# Tuning a minibinder against a Bullifex MarR regulator

The target, a MarR family transcriptional regulator from Bullifex: MRYSHPKLRRINHLISELDHIYHEAALSFKLTDSEFSILYTLCVEGDGCALNQLVQYAALPKQTVNSALRKLEEGKIITLTLNGKRKKNVNLTKLGQELCLKTVIKVIELENSIFLLWGEEKSDRYIEETREYNNLMQEGLNNICKSN

The starting minibinder, 93 residues long: SKYSKEEIKAIIAQAYGYTKAILDFLKNISEEEKEKIKELAKLLKKAYENVKDEEKFKKVLKEVFELGKEIKSLPEHAKEQVEFLEKLYKEMN

Backbone model:
Amino acid sequence: MRYSHPKLRRINHLISELDHIYHEAALSFKLTDSEFSILYTLCVEGDGCALNQLVQYAALPKQTVNSALRKLEEGKIITLTLNGKRKKNVNLTKLGQELCLKTVIKVIELENSIFLLWGEEKSDRYIEETREYNNLMQEGLNNICKSN
Amino acid sequence: SKYSKEEIKAIIAQAYGYTKAILDFLKNISEEEKEKIKELAKLLKKAYENVKDEEKFKKVLKEVFELGKEIKSLPEHAKEQVEFLEKLYKEMN
Repeated sequence: MRYSHPKLRRINHLISELDHIYHEAALSFKLTDSEFSILYTLCVEGDGCALNQLVQYAALPKQTVNSALRKLEEGKIITLTLNGKRKKNVNLTKLGQELCLKTVIKVIELENSIFLLWGEEKSDRYIEETREYNNLMQEGLNNICKSN
Repeated sequence: SKYSKEEIKAIIAQAYGYTKAILDFLKNISEEEKEKIKELAKLLKKAYENVKDEEKFKKVLKEVFELGKEIKSLPEHAKEQVEFLEKLYKEMN
């Protein structure tokens, strides 16, 4: 017996397909999903991002981000620099920039191209409906969890 | 052989997408070079919008690859995209 809305299964399959597509991209670039997400966030949000902002924007656990950053630093892809009083910024090295241009930036190329192909109205509708879904989920989960 | 209009639109959309992505990504480039990359993105979008108007499309496409060749800071992938668009232009003429 199913207890879900008929469209939920369809949406879940689409989300899973999209996750798989990005996972395959990360594999083809010889990156873990966490490394891919961090590099992607740096490319979209800006090089030199503060570590705490990176954790927020990548939507990964802080320990996962720290582990991936250590691997990227060991590979000379990023550096960590102090910003004032013990706050760290994450910077792409020249090698990291060259890697992104051959990998993550090509994924962003595809994403940007989709919005051009869709046009303004379809793109805005997609963004708006996605925002609404996320807001309803967040509000509903807040009520369920009762801010424990 | 000749590419379909849909294939041409996709190729130009991808070149636009890469050019837009690198505009905010590239560091340590002159303001002049950055302005040229912005203009390249605008021309690519204009070419995309005019694919069905062959004469206007060819004129804009020429502006695209001529500007693209002037930009020293373009990454190799973007240079390859510009070179492909020049080849496409020559095949149309």

The site is mostly helical, running from target Q97 to L117, with C43, D47 and L92 alongside. It mixes hydrophobic side chains, such as L101, I105 and L116, with polar ones, such as K106, E109 and N112. The binder lays helix 1 along this surface, supported by helices 2 and 4 and nearby loops.

The structures and the effect of every mutation are inferred by computation, not measured. Each trial mutates the working design, meaning the best binder so far.

## Trial 1: H77R

What happens when H77R puts arginine in binder helix 4?

Prediction: The variant ranks far lower. Binder H77 rests against target K106 and hydrogen-bonds to target E109. Arginine could in principle pair with that glutamate, but the variant cannot be placed reliably on the target, so the cause is unclear.

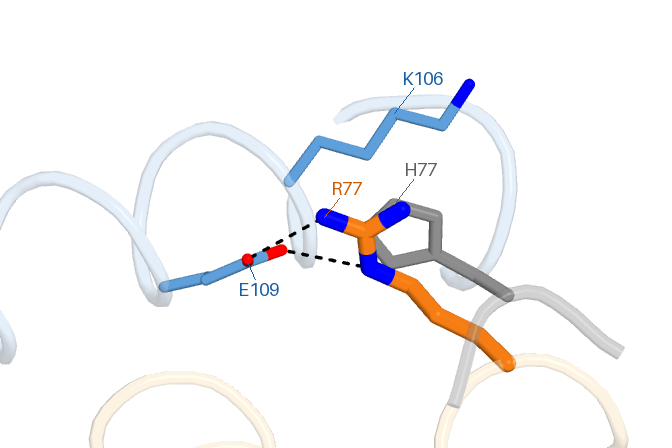
H77R beside target K106 and E109, with the old side chain gray, the new one orange and target residues blue. Each close-up shows one of several predicted models, with close polar atoms joined by dashes; a bond that most other predictions lack is treated as absent in the text.

## Trial 2: E54V

How does E54V, which removes a charge from helix 3, affect the design?

Prediction: Predicted affinity is essentially unchanged. Neither glutamate nor valine keeps in contact with the target, which probably explains the indifference. The working design keeps E54.

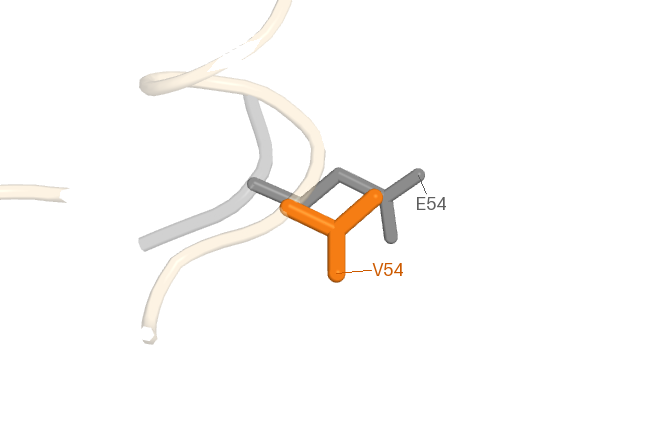
E54V, with no target residue near enough to draw.

## Trial 3: F57L and Q81H

What comes of pairing F57L in helix 3 with Q81H in helix 4?

Prediction: The pair is expected to reduce affinity. Binder Q81 only grazes target E109, whereas H81 hydrogen-bonds to it. Position 57 has no lasting target contact in either form. The smaller leucine might weaken the binder's own packing, but the two effects cannot be separated.

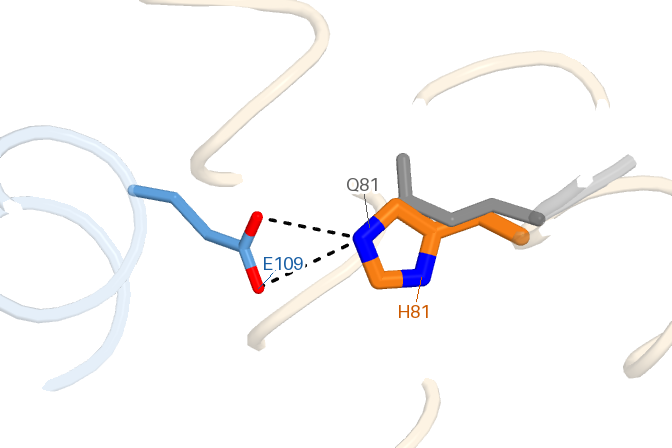
Q81H beside target E109.

## Trial 4: Y16F

What follows when Y16F removes a hydroxyl from helix 1?

Prediction: Predicted affinity decreases. Binder Y16 lies against target L116, while phenylalanine makes no stable contact. Binder Y18 gains packing against target L101, but binder A13 and Q14 lose theirs against target L117 and E109, and the backbone hydrogen bond from binder G17 to target N112 disappears. The hydroxyl may help seat the whole helix.

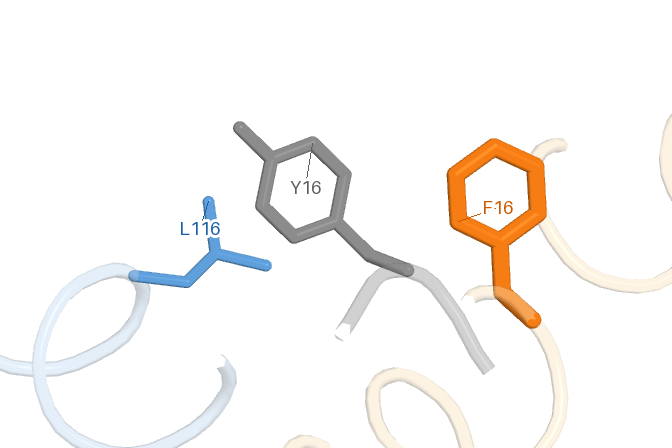
Y16F beside target L116.

## Trial 5: L26Y

How does the loop after helix 1 respond to L26Y?

Prediction: Predicted affinity is much lower. Binder L26 meets target L101, leucine against leucine, and with tyrosine no dependable complex emerges. A larger, more rigid side chain with a polar tip may fit this spot poorly.

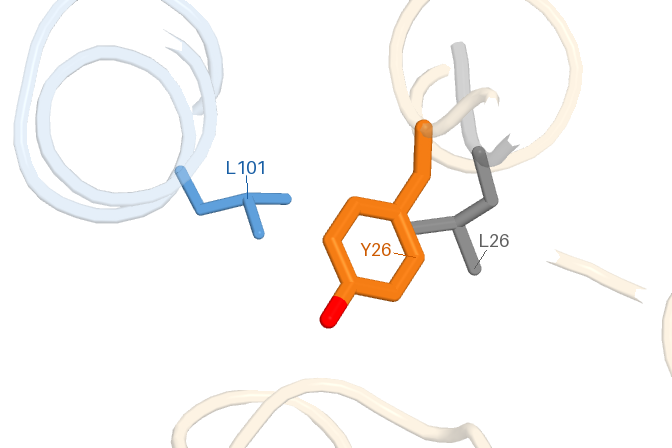
L26Y laid onto the earlier design's pose, beside target L101.

## Trial 6: Q14A and Y18L

What if Q14A and Y18L both shrink side chains on helix 1?

Prediction: The design ranks far lower, and its placement becomes uncertain. Binder Q14 ordinarily touches target E109, while binder Y18 lies across target I105 and E109 and hydrogen-bonds to the backbone of target L101. Leucine cannot make that side-chain bond, a plausible cost, though either mutation could be responsible.

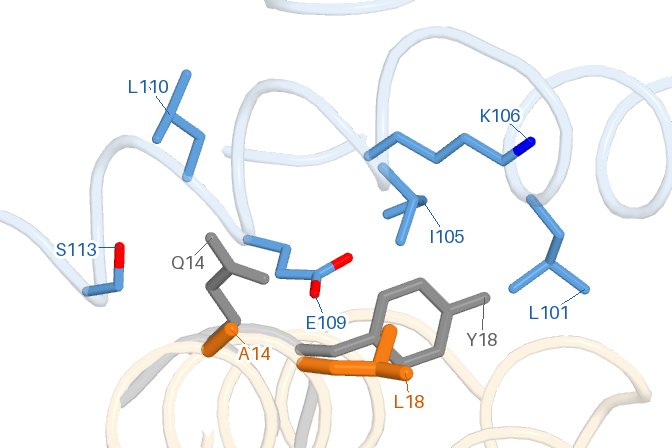
Y18L and Q14A among target L101, I105, K106, E109, L110 and S113.

## Trial 7: F25K

What does F25K, exchanging a ring for a charged chain in helix 1, do?

Prediction: It is expected to reduce affinity sharply. Binder F25 nestles among target C43, L92, Q97, C100, L101 and I105, and the lysine variant finds no convincing bound arrangement. Burying a charge in this largely nonpolar pocket is probably costly, as is losing the ring.

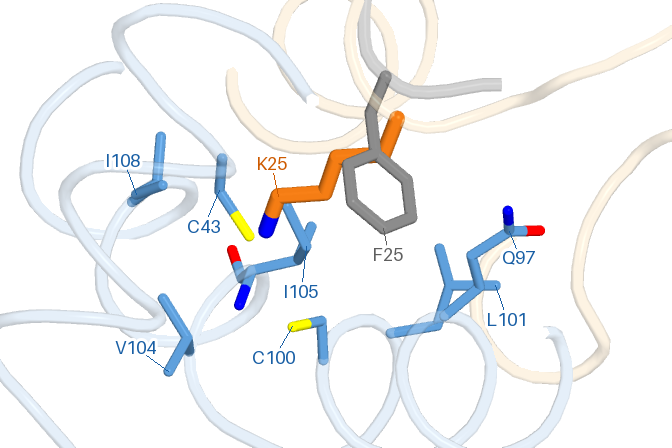
F25K laid onto the earlier design's pose, near target C43, Q97, C100, L101 and I105.

## Trial 8: I22L and P75K

How do I22L in helix 1 and P75K in a loop fare together?

Prediction: Predicted affinity decreases greatly. Binder I22 brushes target L101 and I105, and binder P75 sits against target L101. The variant's contacts cannot be assigned with confidence. Replacing proline may loosen the loop and bring charge to a hydrophobic patch, but I22L could also contribute.

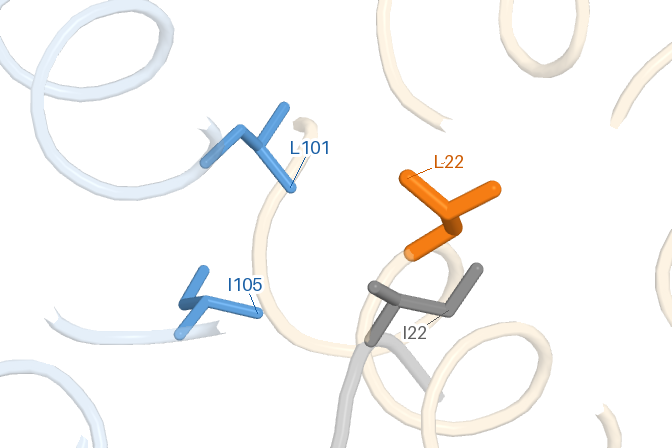
I22L beside target L101 and I105.

## Trial 9: Y48L and Q81H

What happens when Y48L in helix 2 accompanies Q81H?

Prediction: Predicted affinity increases, and both mutations enter the working design. Binder Y48 reaches target L116 and L117, whereas L48 keeps only target L116. Binder H81 loses the glutamine's faint touch on target E109.

Elsewhere, binder K9 and Y18 gain packing against target L117 and L101, respectively. Binder Q14 and Y16 lose theirs against target E109 and L116, and binder G17 loses its bond to target N112. These mixed changes do not readily explain the gain, and neither mutation is tested alone.

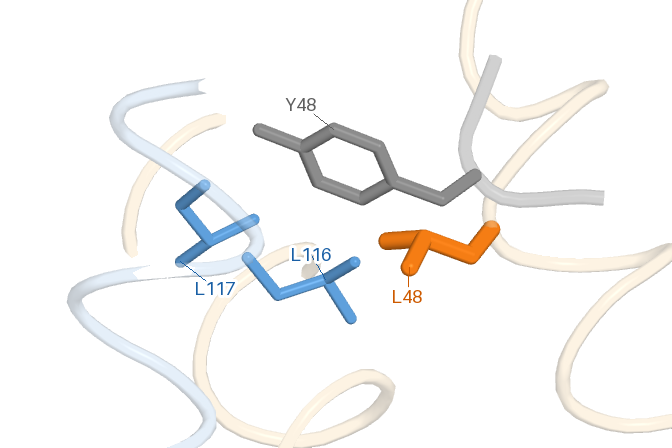
Y48L beside target L116 and L117.

## Trial 10: Q14H, K20A and H77R

Where do Q14H and K20A in helix 1, combined with H77R, leave the design?

Prediction: It ranks higher, and all three are carried forward. Binder Q14 now leans on target L110; histidine keeps that contact, adds target E109 and S113, and hydrogen-bonds to the glutamate. Binder R77 forms a salt bridge with the same glutamate while still resting on target K106, despite their like charges. Binder A20 skims target N112, where K20 has no regular contact.

Binder Y16, G17 and A21 engage target L116, N112 and I108 again, while the new K9 and Y18 packing from trial 9 goes. H77R alone ranks far lower in trial 1, so its effect seems to depend on the surrounding sequence.

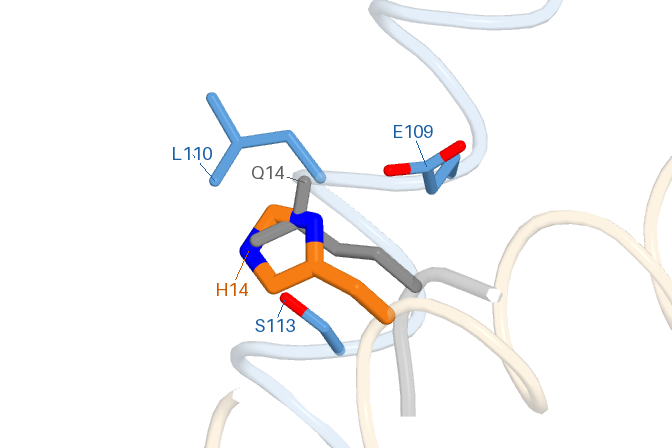
Q14H beside target E109, L110 and S113.

## Trial 11: R77K

What changes when R77K swaps one positive side chain for another?

Prediction: Predicted affinity is lower, so R77 stays. Lysine preserves the salt bridge to target E109 but gives up packing against target K106. Binder H14 no longer packs against target E109, and target L101 loses its hydrogen bond from binder Y18 and its contact with binder P75. Arginine's reach and flat tip may matter beyond its charge.

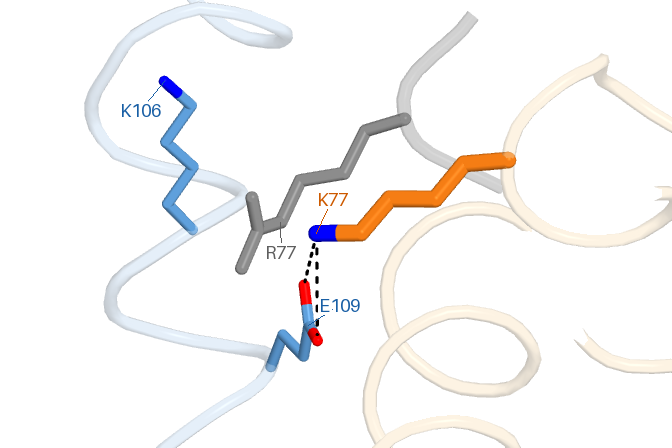
R77K beside target K106 and E109.

## Trial 12: F25Y

How does the target's pocket respond when F25Y adds a hydroxyl?

Prediction: The variant ranks much lower. Phenylalanine's packing around target C43, L92 and C100 gives way to a complex too uncertain to interpret. Taken with F25K, this suggests a pocket that disfavors polar groups or extra length.

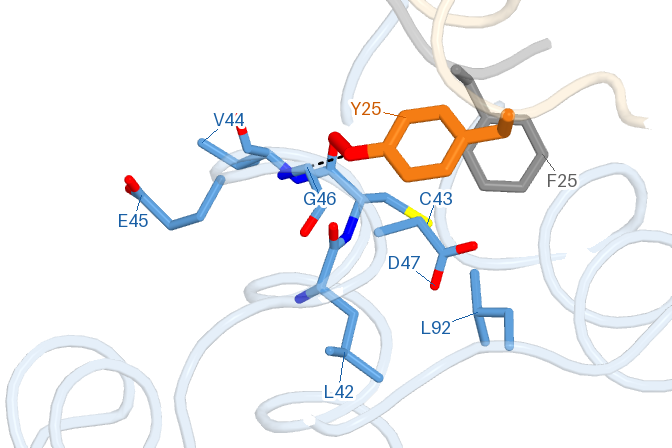
F25Y near target L42, C43, V44, E45, G46, D47 and L92.

## Trial 13: H14Q

What if H14Q restores the original glutamine?

Prediction: Predicted affinity decreases steeply. Histidine's hydrogen bond and packing dwindle to glancing contacts with target E109 and S113. Binder Y18 loses its bond to target L101, binder P75 its packing there, and the charges of binder R77 and target K106 separate. This reversion isolates H14 as important in the working design, perhaps because its ring steadies the neighboring contacts.

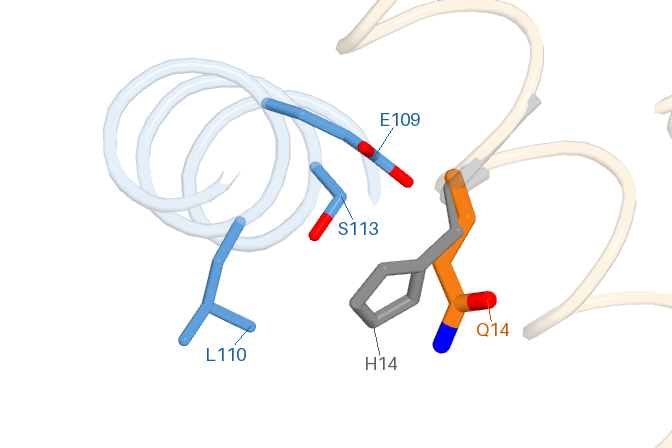
H14Q beside target E109, L110 and S113.

## Trial 14: F25K and K45L

What results from combining F25K with K45L in helix 2?

Prediction: The combination is expected to reduce affinity greatly. Binder F25 normally fills its pocket and binder K45 lies on target L116, but this variant has no trustworthy placement. Trial 7 suggests that F25K could account for the loss, leaving the effect of K45L unknown.

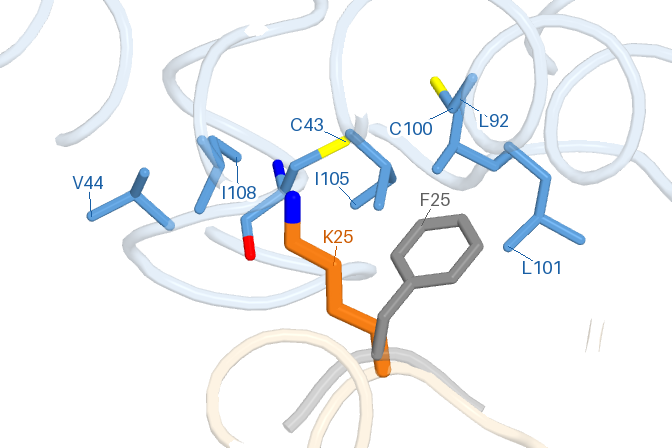
F25K laid onto the earlier design's pose, near target C43, L92, C100, L101 and I105.

## Trial 15: A10I

How does A10I, a bulkier hydrophobic residue in helix 1, fare?

Prediction: It is expected to enhance affinity and joins the working design. Alanine and isoleucine both only graze target L117, while binder H14 loses its hydrogen bond to target E109 and its packing against target S113. Isoleucine is a reasonable neighbor for leucine, but the contacts do not explain the improvement.

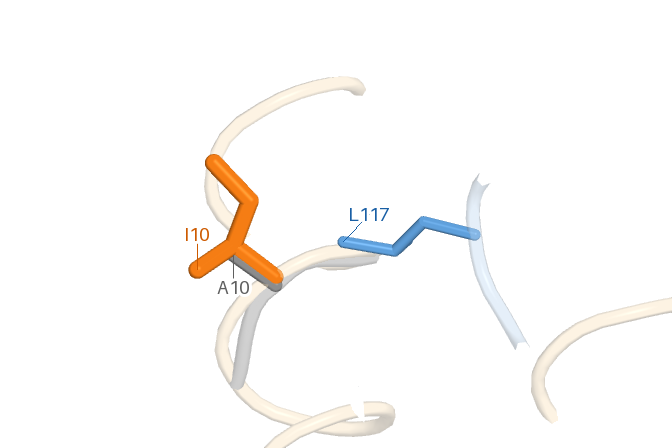
A10I beside target L117.

## Trial 16: H14A and R77H

What happens around target E109 with binder mutations H14A and R77H?

Prediction: Predicted affinity is far lower. Binder H14 presses against target E109 and L110, whereas alanine scarcely reaches target E109 and S113. Binder H77 keeps the contact with target K106 but offers target E109 a hydrogen bond in place of a salt bridge. Both changes may contribute.

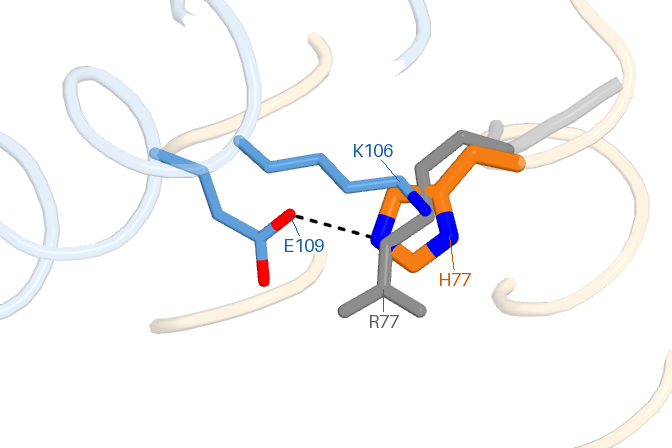
R77H beside target K106 and E109.

## Trial 17: A21L and L26Q

What do A21L in helix 1 and L26Q in the following loop do together?

Prediction: The variant ranks far lower and has no well-defined position on the target. In the working design, binder A21 fits against target I108 and binder L26 against target L101. Leucine may crowd the first spot, and glutamine may be too polar for the second, but neither effect is isolated.

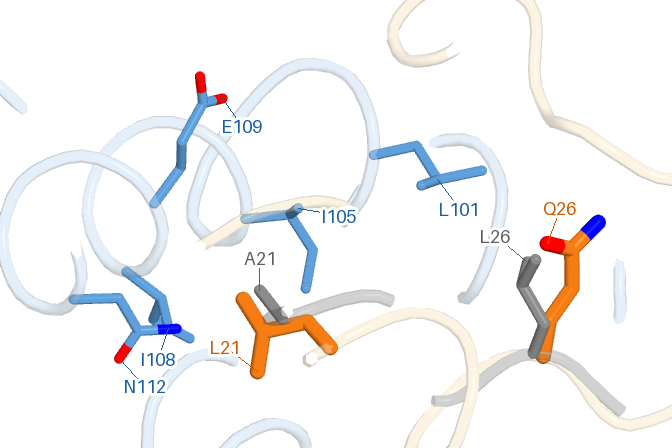
A21L and L26Q among target L101, I105, I108, E109 and N112.

## What does this target want from a binder?

The best design comes from trial 15. It carries A10I, Q14H, K20A, Y48L, H77R and Q81H, ranks far higher than the start, and has a confidently predicted interface.

Its sequence: SKYSKEEIKIIIAHAYGYTAAILDFLKNISEEEKEKIKELAKLLKKALENVKDEEKFKKVLKEVFELGKEIKSLPERAKEHVEFLEKLYKEMN

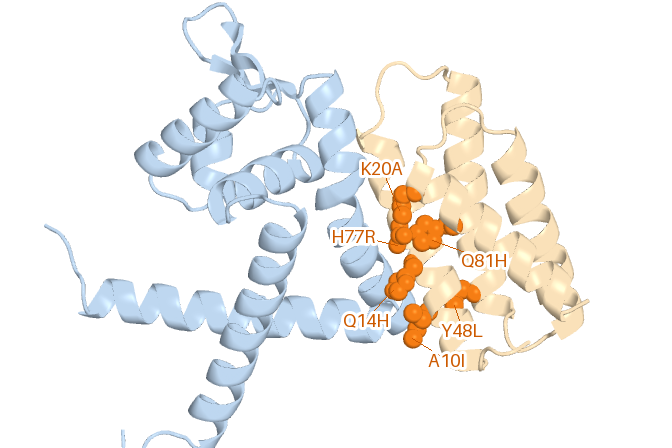
The final complex, with the target pale blue, the binder pale orange and side chains that differ from the start as orange spheres.

The predictions favor phenylalanine at binder position 25, in the pocket around target C43, L92 and C100, with leucine at binder position 26 against target L101. Binder Y18, A21 and P75 cover the adjoining hydrophobic surface and seem worth keeping, although they are tested only in combinations.

Around target E109, the favored arrangement is a histidine ring at binder position 14 together with a salt-bridging arginine at 77. Binder H81 also hydrogen-bonds to that glutamate in the final model. Against target L116, tyrosine is preferred to phenylalanine at binder position 16, with binder K45 and L48 packing alongside. Isoleucine is preferred to alanine at binder position 10.

The predictions argue against a charge or hydroxyl at binder position 25, tyrosine at 26, lysine in place of R77, and glutamine at 14 when arginine occupies 77.